Minibinder mutations against an Actinomycetes tautomerase-like protein

The surface covered by the binder brought together the target's N-terminus, a helical stretch bearing a tyrosine and a tryptophan, the loop after it, and a strand-to-helix segment with a lysine and an arginine nearby. The target was a 4-oxalocrotonate tautomerase-like domain-containing protein from Actinomycetes, and the binder was a helical miniprotein of 64 residues. All structures and binding effects described here were predicted, not measured.

Target sequence: MPHLTVHALESDLVGREAALIEKLTDAVVAVYGEWARSIAVVQLIGLPRGRWGIGGLSAEAPSPSVTFGIKEGAFSRPDADEIIARLVAGVTDAIAAVLGERVRSGVTIEFVGTRPGRSGVGGVVVTS

Starting binder sequence: MTPEENARRVIRKFLKEVKPDFWSLIDDSDLKTVIRTFIAELVGPVGAEEVFRIAYRYIKRVMQ

Co-folded model of the target and the binder:
């Protein structure tokens, strides 16, 4: 399950949540195919001003950060580098389209792989 | 159409659209969601549970 967690200033998210969820989902689908739409998860976490620090100081206008949860096996594919590059580009484009081009250059994306036995759904450990 | 015939339609769509290269990206919960989405698209609500059981069992076996 592609699982995206986006951290952004709450002030950047207000009124844009639905569009951002839609565009981020579209970005995943563009790489995986329409079959993935029903399993793509997007979560938006808004931080109030004063709770986003860079270099020990409160940031005025930080760009969003994304944690992209994916199965660890995705990194072992022959085309893993290309898929990652397309996801990085598509997710960054989605954020810039909704939140404005000013955030594009600062958008960060971290891919986090989940191994078999290291996640759970509905109280049951995922073994594959 | 019989449940078996409808399940074959769902299985065919799954194998065509969900390339084996992507099977490592879906867990059992994802698999069930995708199959139910295809059933809703191709079959509708009548008989959907029986179609799901047939399609899920076959696809799960093929993916192993």
């Amino acid at each position: 399950m592609p699982h995206l967690t986006v951290h952004a200033l709450e002030s950047d998210l207000v009124g844009r949540e639905a569009a951002l969820i839609e565009k981020l989902t579209d970005a995943v689908v563009a790489v995986y195919g329409e079959w993935a739409r029903s399993i793509a998860v997007v979560q938006l976490i808004g931080l109030p001003r004063g709770r986003w620090g860079i270099g020990g100081l409160s940031a005025e206008a930080p760009s969003p950060s994304v944690t992209f949860g994916i199965k660890e096996g995705a990194f072992s594919r022959p085309d893993a580098d290309e898929i990652i590059a397309r996801l990085v580009a598509g997710v960054t484009d989605a954020i810039a389209a909704v939140l404005g081009e000013r955030v594009r250059s600062g958008v960060t994306i971290e891919f986090v792989g989940t191994r078999p036995g290291r996640s759970g759904v509905g109280g049951v450990v995922v073994t594959s | 159409m019989t449940p078996e015939e409808n399940a074959r339609r769902v299985i065919r769509k799954f194998l065509k659209e969900v390339k084996p290269d992507f099977w490592s990206l879906i867990d059992d919960s994802d698999l069930k969601t995708v199959i139910r989405t295809f059933i809703a698209e191709l079959v509708g609500p009548v008989g959907a549970e029986e179609v799901f059981r047939i399609a899920y069992r076959y696809i799960k076996r093929v993916m192993q």

In the starting model, binder V18, F22, I26 and F38 gathered around target W35. Binder L25 lay against target Y32, I70 and A74, while binder D30, T33 and T37 ran along target M1, I39 and S38. Each step below mutated the parent, meaning the best design up to that point, and was compared with it. All mutations were in the binder.

Step 1. E17F/V18L underperformed in silico. In the parent, E17 at the end of helix 1 had only grazed target W35, and the loop residue V18 had rested against it. With both side chains enlarged, the binder could not be placed with confidence. Crowding near the tryptophan was possible, but there were no reliable contacts to confirm it.

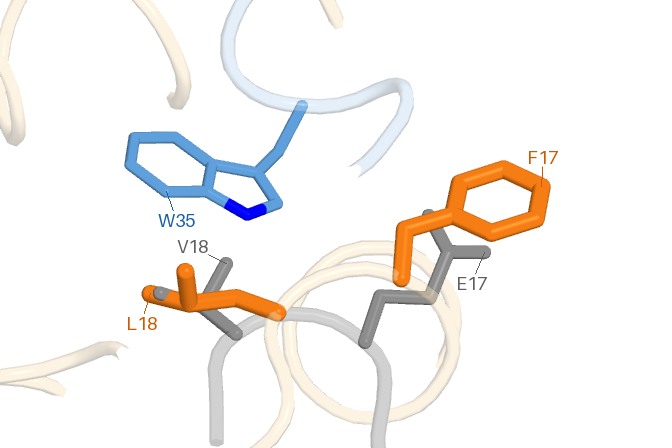
E17F/V18L beside target W35, with old side chains in gray, new ones in orange and target residues in blue. Dashes in these pictures mark polar contacts in a single prediction; some don't hold up in repeat predictions, and the text doesn't count them.

Step 2. D21S was predicted to stabilize the complex and was carried forward. Binder D21, in helix 2, had hydrogen-bonded to target R77 through its backbone alone. Serine kept that bond and added one from its side chain. The short hydroxyl was apparently better placed to meet the arginine than the carboxylate had been, despite lacking a complementary charge.

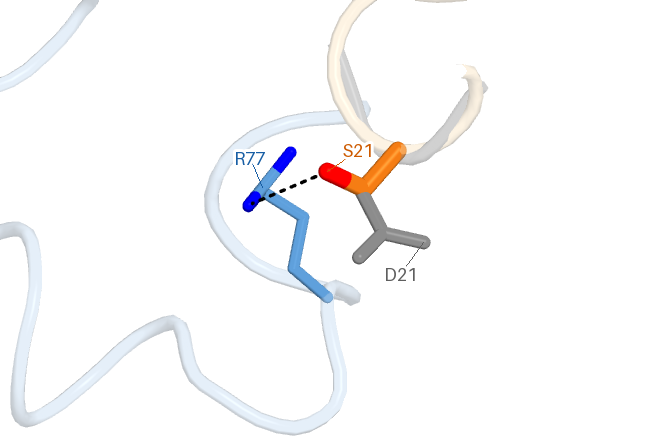
D21S and target R77.

Step 3. F22N was favored by the calculation and joined the parent. The helix 2 phenylalanine had leaned on target Y32 and W35, whereas asparagine hydrogen-bonded to target R77. Binder S24 also engaged R77, and the backbone of binder I26 bonded to target K71. This suggested that a polar link at the edge of the aromatic patch could be worth more than another ring against it.

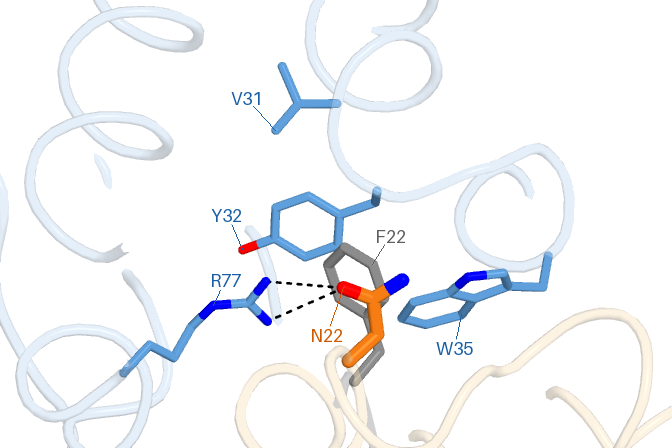
F22N among target V31, Y32, W35 and R77.

Step 4. S29A/V34I, both in helix 3, outperformed in silico and became the parent. Alanine touched target V121 as serine had, and the larger I34 reached target I39 as well as W35. Binder N22 and L25 also settled against W35, although the S24 contacts with R77 and the I26 bond to K71 disappeared. Fuller nonpolar packing may have helped, but the two mutations were not separated.

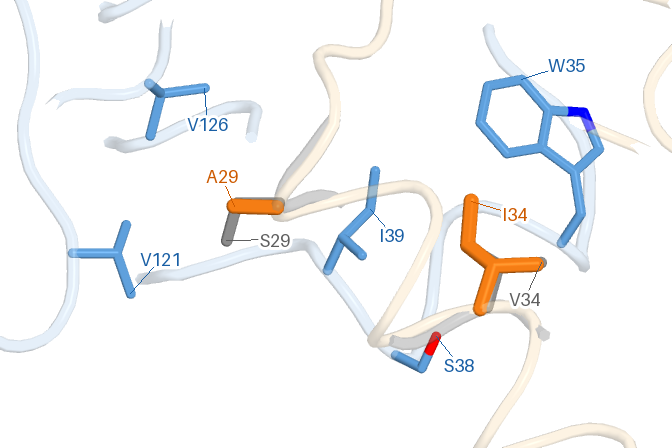
S29A/V34I with target W35, S38, I39, V121 and V126.

Step 5. I26M was predicted to destabilize the complex substantially and was dropped. In the loop between helices 2 and 3, methionine preserved the contact with target W35 and restored the backbone bond to target K71. Elsewhere, binder N22 lost its hydrogen bond to target R77 while S24 gained one, and binder S24 and T33 left target G73 and S38, respectively. The cost seemed to lie in these rearrangements more than at the mutated site.

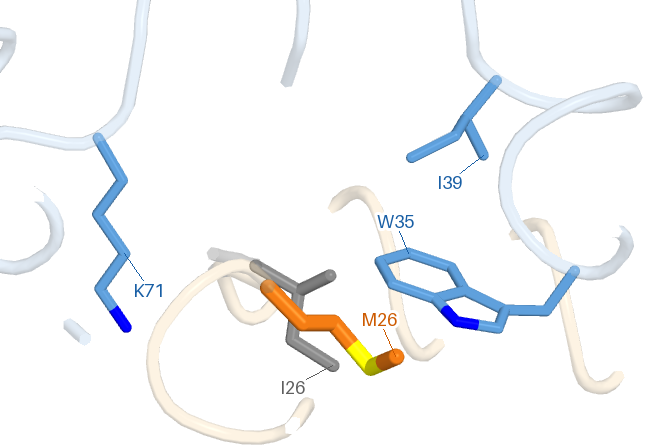
I26M near target W35, I39 and K71.

Step 6. The calculation favored S24D/L25V, and this helix 2 pair was retained. Aspartate stayed against target G73. Valine kept the contacts with target Y32 and W35 but exchanged A74 for P2. Hydrogen bonds formed from binder S21 to target R77 and from the backbones of binder E17 and I26 to target W35 and K71, while binder D27 gave up a salt bridge with K71. The shorter side chain at 25 may have let the helix seat better, though the aspartate could also have contributed.

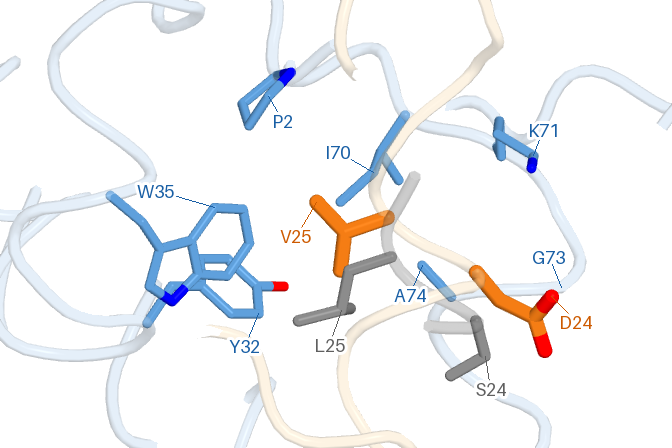
S24D/L25V with target P2, Y32, W35, G73 and A74.

Step 7. D24N/D30Q underperformed the parent in silico. N24 still lay against target G73, and Q30 in helix 3 still touched target M1 and I39 and hydrogen-bonded to the M1 backbone, so the contacts did not explain the result. Both mutations removed a negative charge. That might have mattered more at 30, next to the target's potentially positive N-terminal amine.

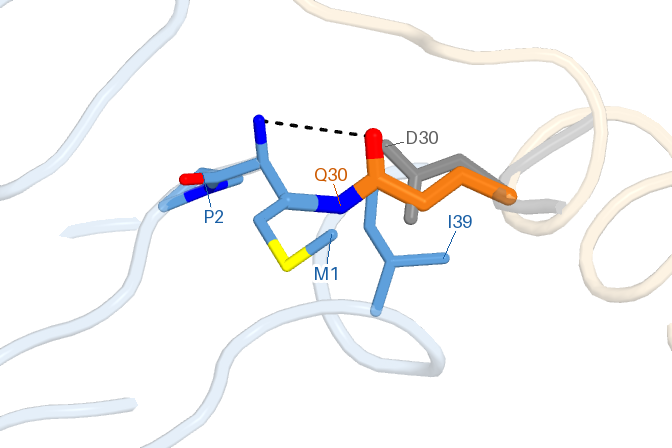
D30Q beside target M1, P2 and I39.

Step 8. E17A/D30A was strongly disfavored by the calculation. Alanine at 30 remained against target M1 and I39 but could not supply the side-chain hydrogen bond to the M1 backbone. Position 17 lost its backbone bond to target W35. A new backbone bond between binder V25 and target M1 evidently did not compensate. Loss of the aspartate anchor was a plausible cause, although it was not isolated.

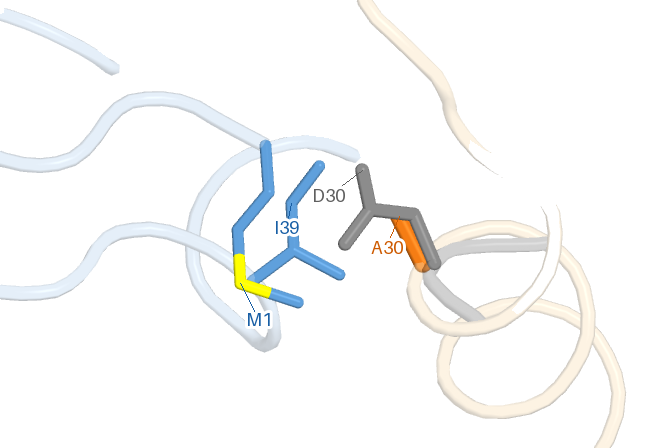
D30A with target M1 and I39.

Step 9. E17A/T37Y was predicted to destabilize the complex. This time A17 kept the backbone bond to target W35, showing that the bond did not require glutamate. Tyrosine in helix 3 touched target S38, just as threonine had. The large ring found no additional partner, but the unchanged contacts left the reason for the decline unclear.

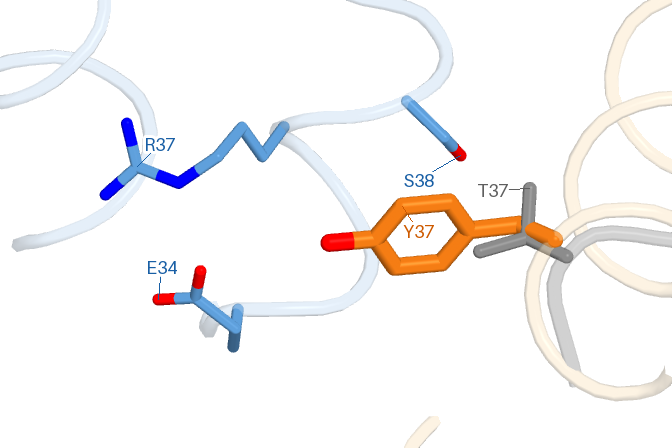
T37Y near target E34, R37 and S38.

Step 10. I26M, now in a parent carrying D24 and V25, performed about the same in silico and was not adopted. Methionine matched isoleucine in touching target W35 and bonding to target K71 through its backbone, while binder E17 lost its bond to W35. The contrast with step 5 suggested that tolerance for methionine depended on the neighboring residues.

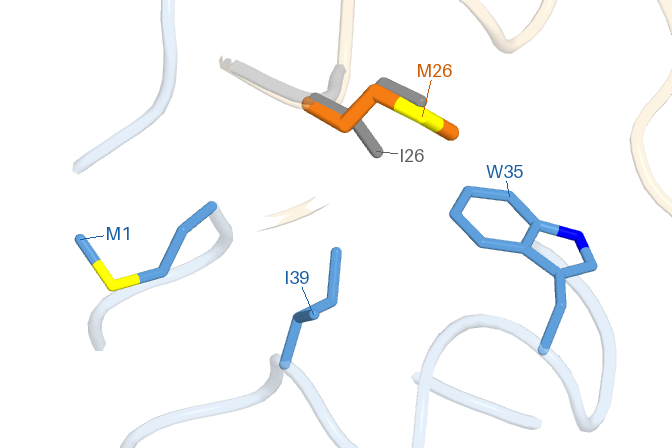
I26M with target M1, W35 and I39.

Step 11. V25L/D27N fell far below the parent in silico. Leucine left target P2, extended toward I70 and A74, and made a backbone bond with target M1. Binder D24 gained a backbone bond to target K71, and the loop residue 27 remained peripheral. Broader contact thus brought no predicted benefit. The result was consistent with valine fitting better at 25, but the charge lost near K71 could also have counted.

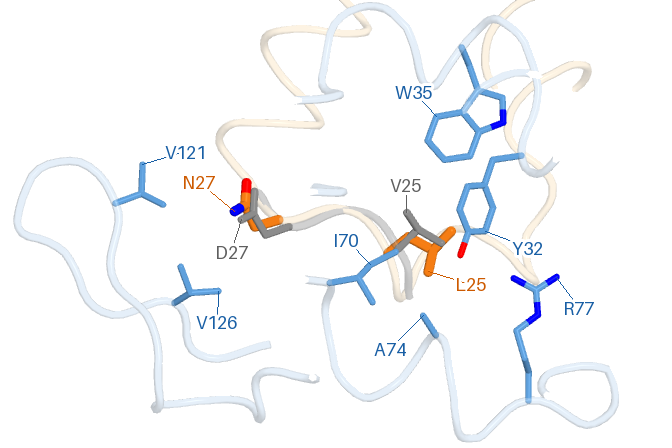
V25L/D27N with target Y32, W35, I70, A74, V121 and V126.

Step 12. I26Q was predicted to destabilize the complex severely. The binder shifted, and residue 26 left target W35 and K71 to make a backbone bond with target S128. Binder W23 moved against target Y32, I70 and A74, while binder S21 lost its bonds to R77 and E17 its bond to W35. Glutamine is similar in length to methionine, which had kept the W35 contact, so polarity was the likely problem.

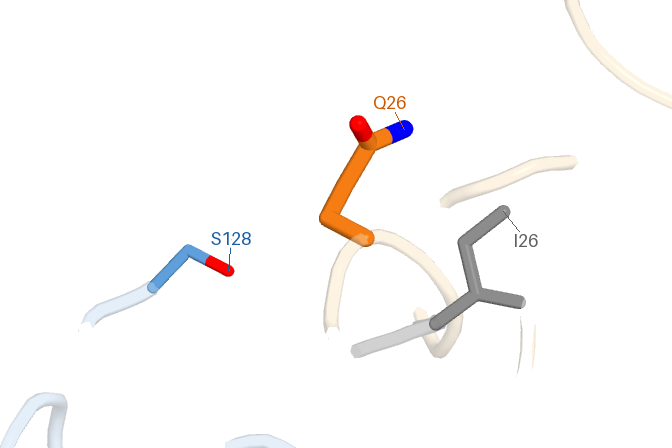
I26Q and target S128, with the old binder superimposed on the new pose.

Step 13. The calculation strongly disfavored N22L/D30F. In the parent, N22 had hydrogen-bonded to target R77 and D30 to the backbone of target M1. Neither hydrophobic replacement could make such a side-chain bond, and the prediction gave no dependable binding arrangement. Removing both polar anchors together probably left the binder poorly oriented.

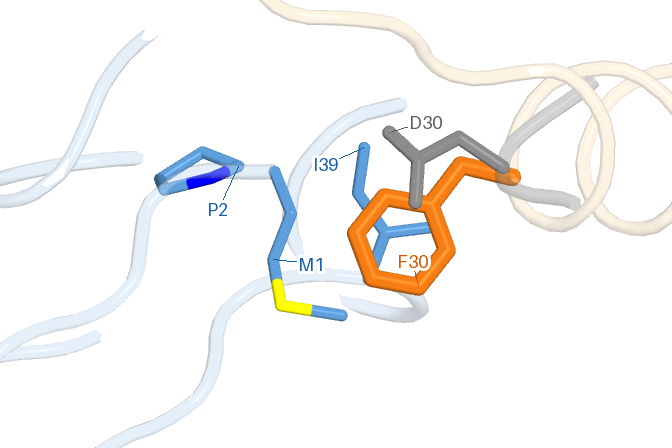
D30F near target M1, P2 and I39.

Step 14. N22Q/I34V underperformed by a wide margin in silico. The longer amide at 22 hydrogen-bonded to target W35 and the Y32 backbone instead of R77, and binder S21 also lost its side-chain bond to R77. V34 kept target W35 but no longer reached I39, while binder V25 picked up target I70. The weakened link to the arginine was a likely cost, though the pair was only tested together.

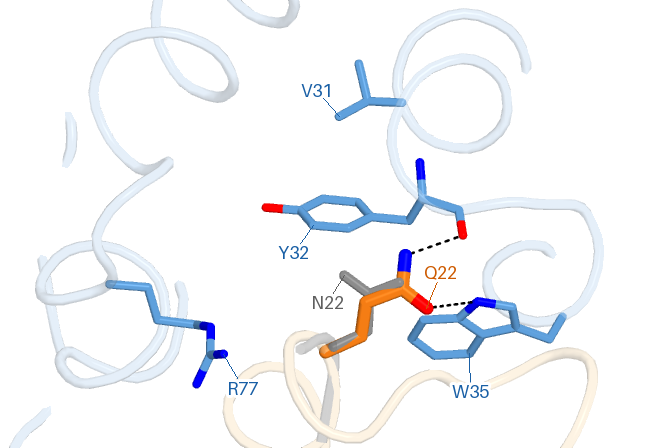
N22Q among target V31, Y32, W35 and R77.

Step 15. D24R was predicted to be strongly destabilizing. Arginine still lay against target G73, but binder I26 lost its backbone bond to target K71. New contacts from binder V25 to target M1 and I70, and from binder D27 to K71, did not make up the difference. A long, positive side chain probably suited this spot poorly because target K71 and R77 were both nearby.

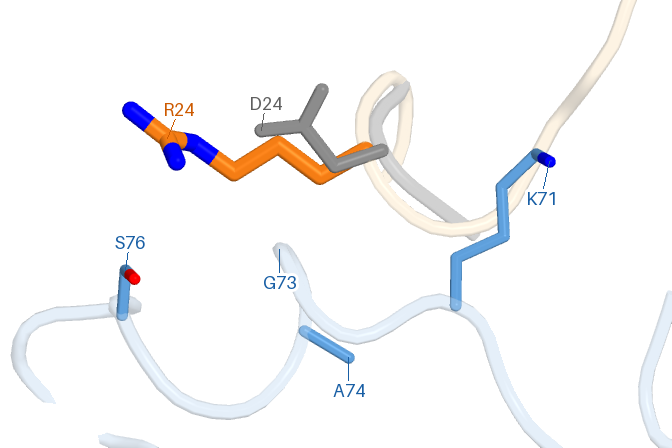
D24R with target K71, G73, A74 and S76.

Step 16. R57K left the predicted stability essentially unchanged, and the parent stood. Neither residue at this helix 4 position made a persistent contact with the target. Exchanging one positive side chain for another away from the interface would be expected to matter little.

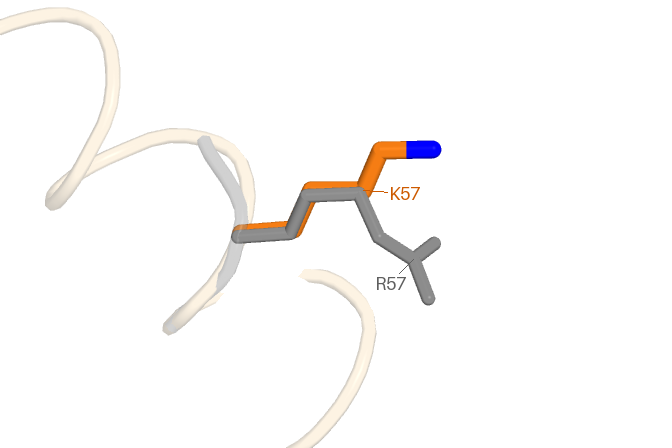
R57K, with no target residue close enough to be drawn.

Step 17. M1S/D24N/I26M/I34V outperformed in silico and became the parent. Binder residue 1 stayed clear of the target, N24 remained against target G73, and M26 kept its contacts with target W35 and K71. V34 gave up target I39, binder F38 came against W35, and binder E17 lost its backbone bond to that residue. Repacking around the tryptophan may have produced the gain, with no single mutation isolated. D24N, I26M and I34V had each appeared in a poorer design, so those results had not ruled them out.

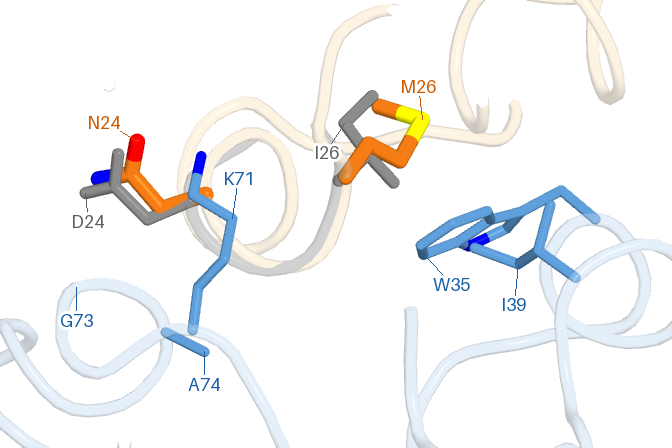
D24N and I26M with target W35, I39, K71, G73 and A74.

Step 18. N22K/N24D/V25L/M26I was heavily disfavored by the calculation. Lysine at 22 abandoned target W35 and R77 for the backbone of target V31. D24 formed a salt bridge with R77, but binder S21 lost its side-chain bond there. L25 traded target M1, P2 and W35 for A74, while I26 behaved as methionine had. Binder T33 and F38 also lost their contacts with target S38 and W35. Gains at the periphery, on target V121, V126 and S128, apparently could not offset this erosion of the center.

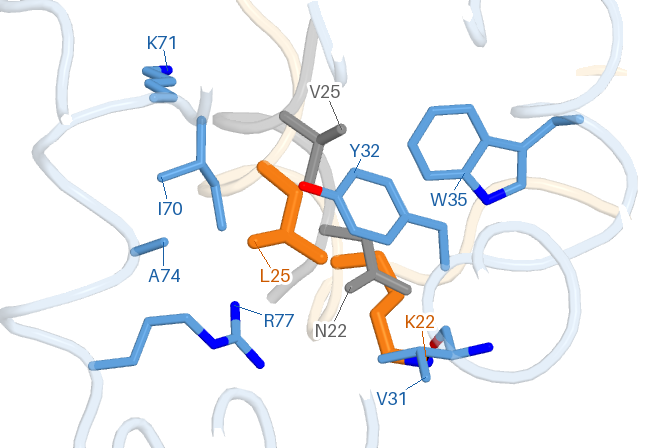
N22K and V25L with target V31, Y32, W35, A74 and R77.

Step 19. E17N made no appreciable difference in silico and was not kept. Both side chains only brushed target W35. Binder F38 lost its contact with W35 without an evident penalty, which suggested that this contact alone had not accounted for the gain in step 17.

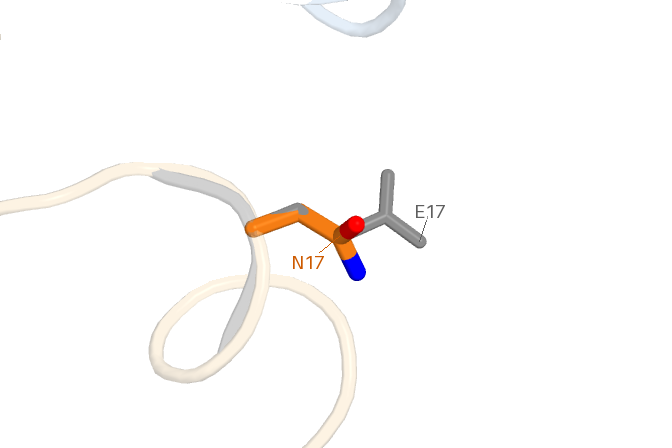
E17N, with no target residue near enough to be shown.

The best design overall came from step 17 and differed from the start by M1S/D21S/F22N/S24N/L25V/I26M/S29A. It far outperformed the starting binder in silico, and its interface was predicted with confidence.

Final binder sequence: STPEENARRVIRKFLKEVKPSNWNVMDDADLKTVIRTFIAELVGPVGAEEVFRIAYRYIKRVMQ

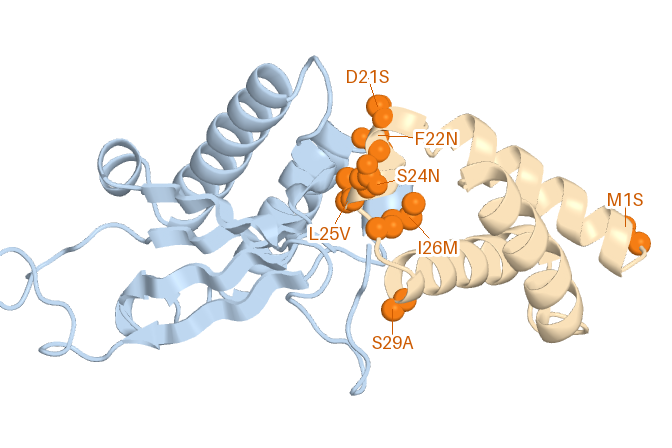
The final complex, with the target in pale blue, the binder in pale orange and side chains that differ from the start as orange spheres.

The predictions favored a nonpolar cluster around target W35, formed by binder V18, V25, M26, V34 and F38. Position 26 needed a hydrophobic side chain, with isoleucine or methionine serving according to context, and its backbone bonded to target K71. Valine was preferred at 25, against target P2, Y32 and W35, although it was never compared with leucine alone. Either valine or isoleucine could serve at 34.

Around that cluster, the predictions favored short polar residues. Binder S21 and N22 bonded to target R77, and each had improved the design as a single mutation. Aspartate or asparagine suited position 24 beside target G73. Binder D30 held the backbone of target M1, and every design that replaced it did worse, though always with a second mutation present. Binder T33 and T37 covered the target's S38 and I39 loop.

The clearest changes to avoid, by these calculations, were arginine at 24 and glutamine at 26. Longer or hydrophobic replacements for N22, a return to leucine at 25, and added bulk at 17, 18 or 37 were disfavored in combination with other mutations. Overall, the modelled target favored a compact fit around W35 with the hydrogen bonds to M1 and R77 intact, more than it favored additional contacts.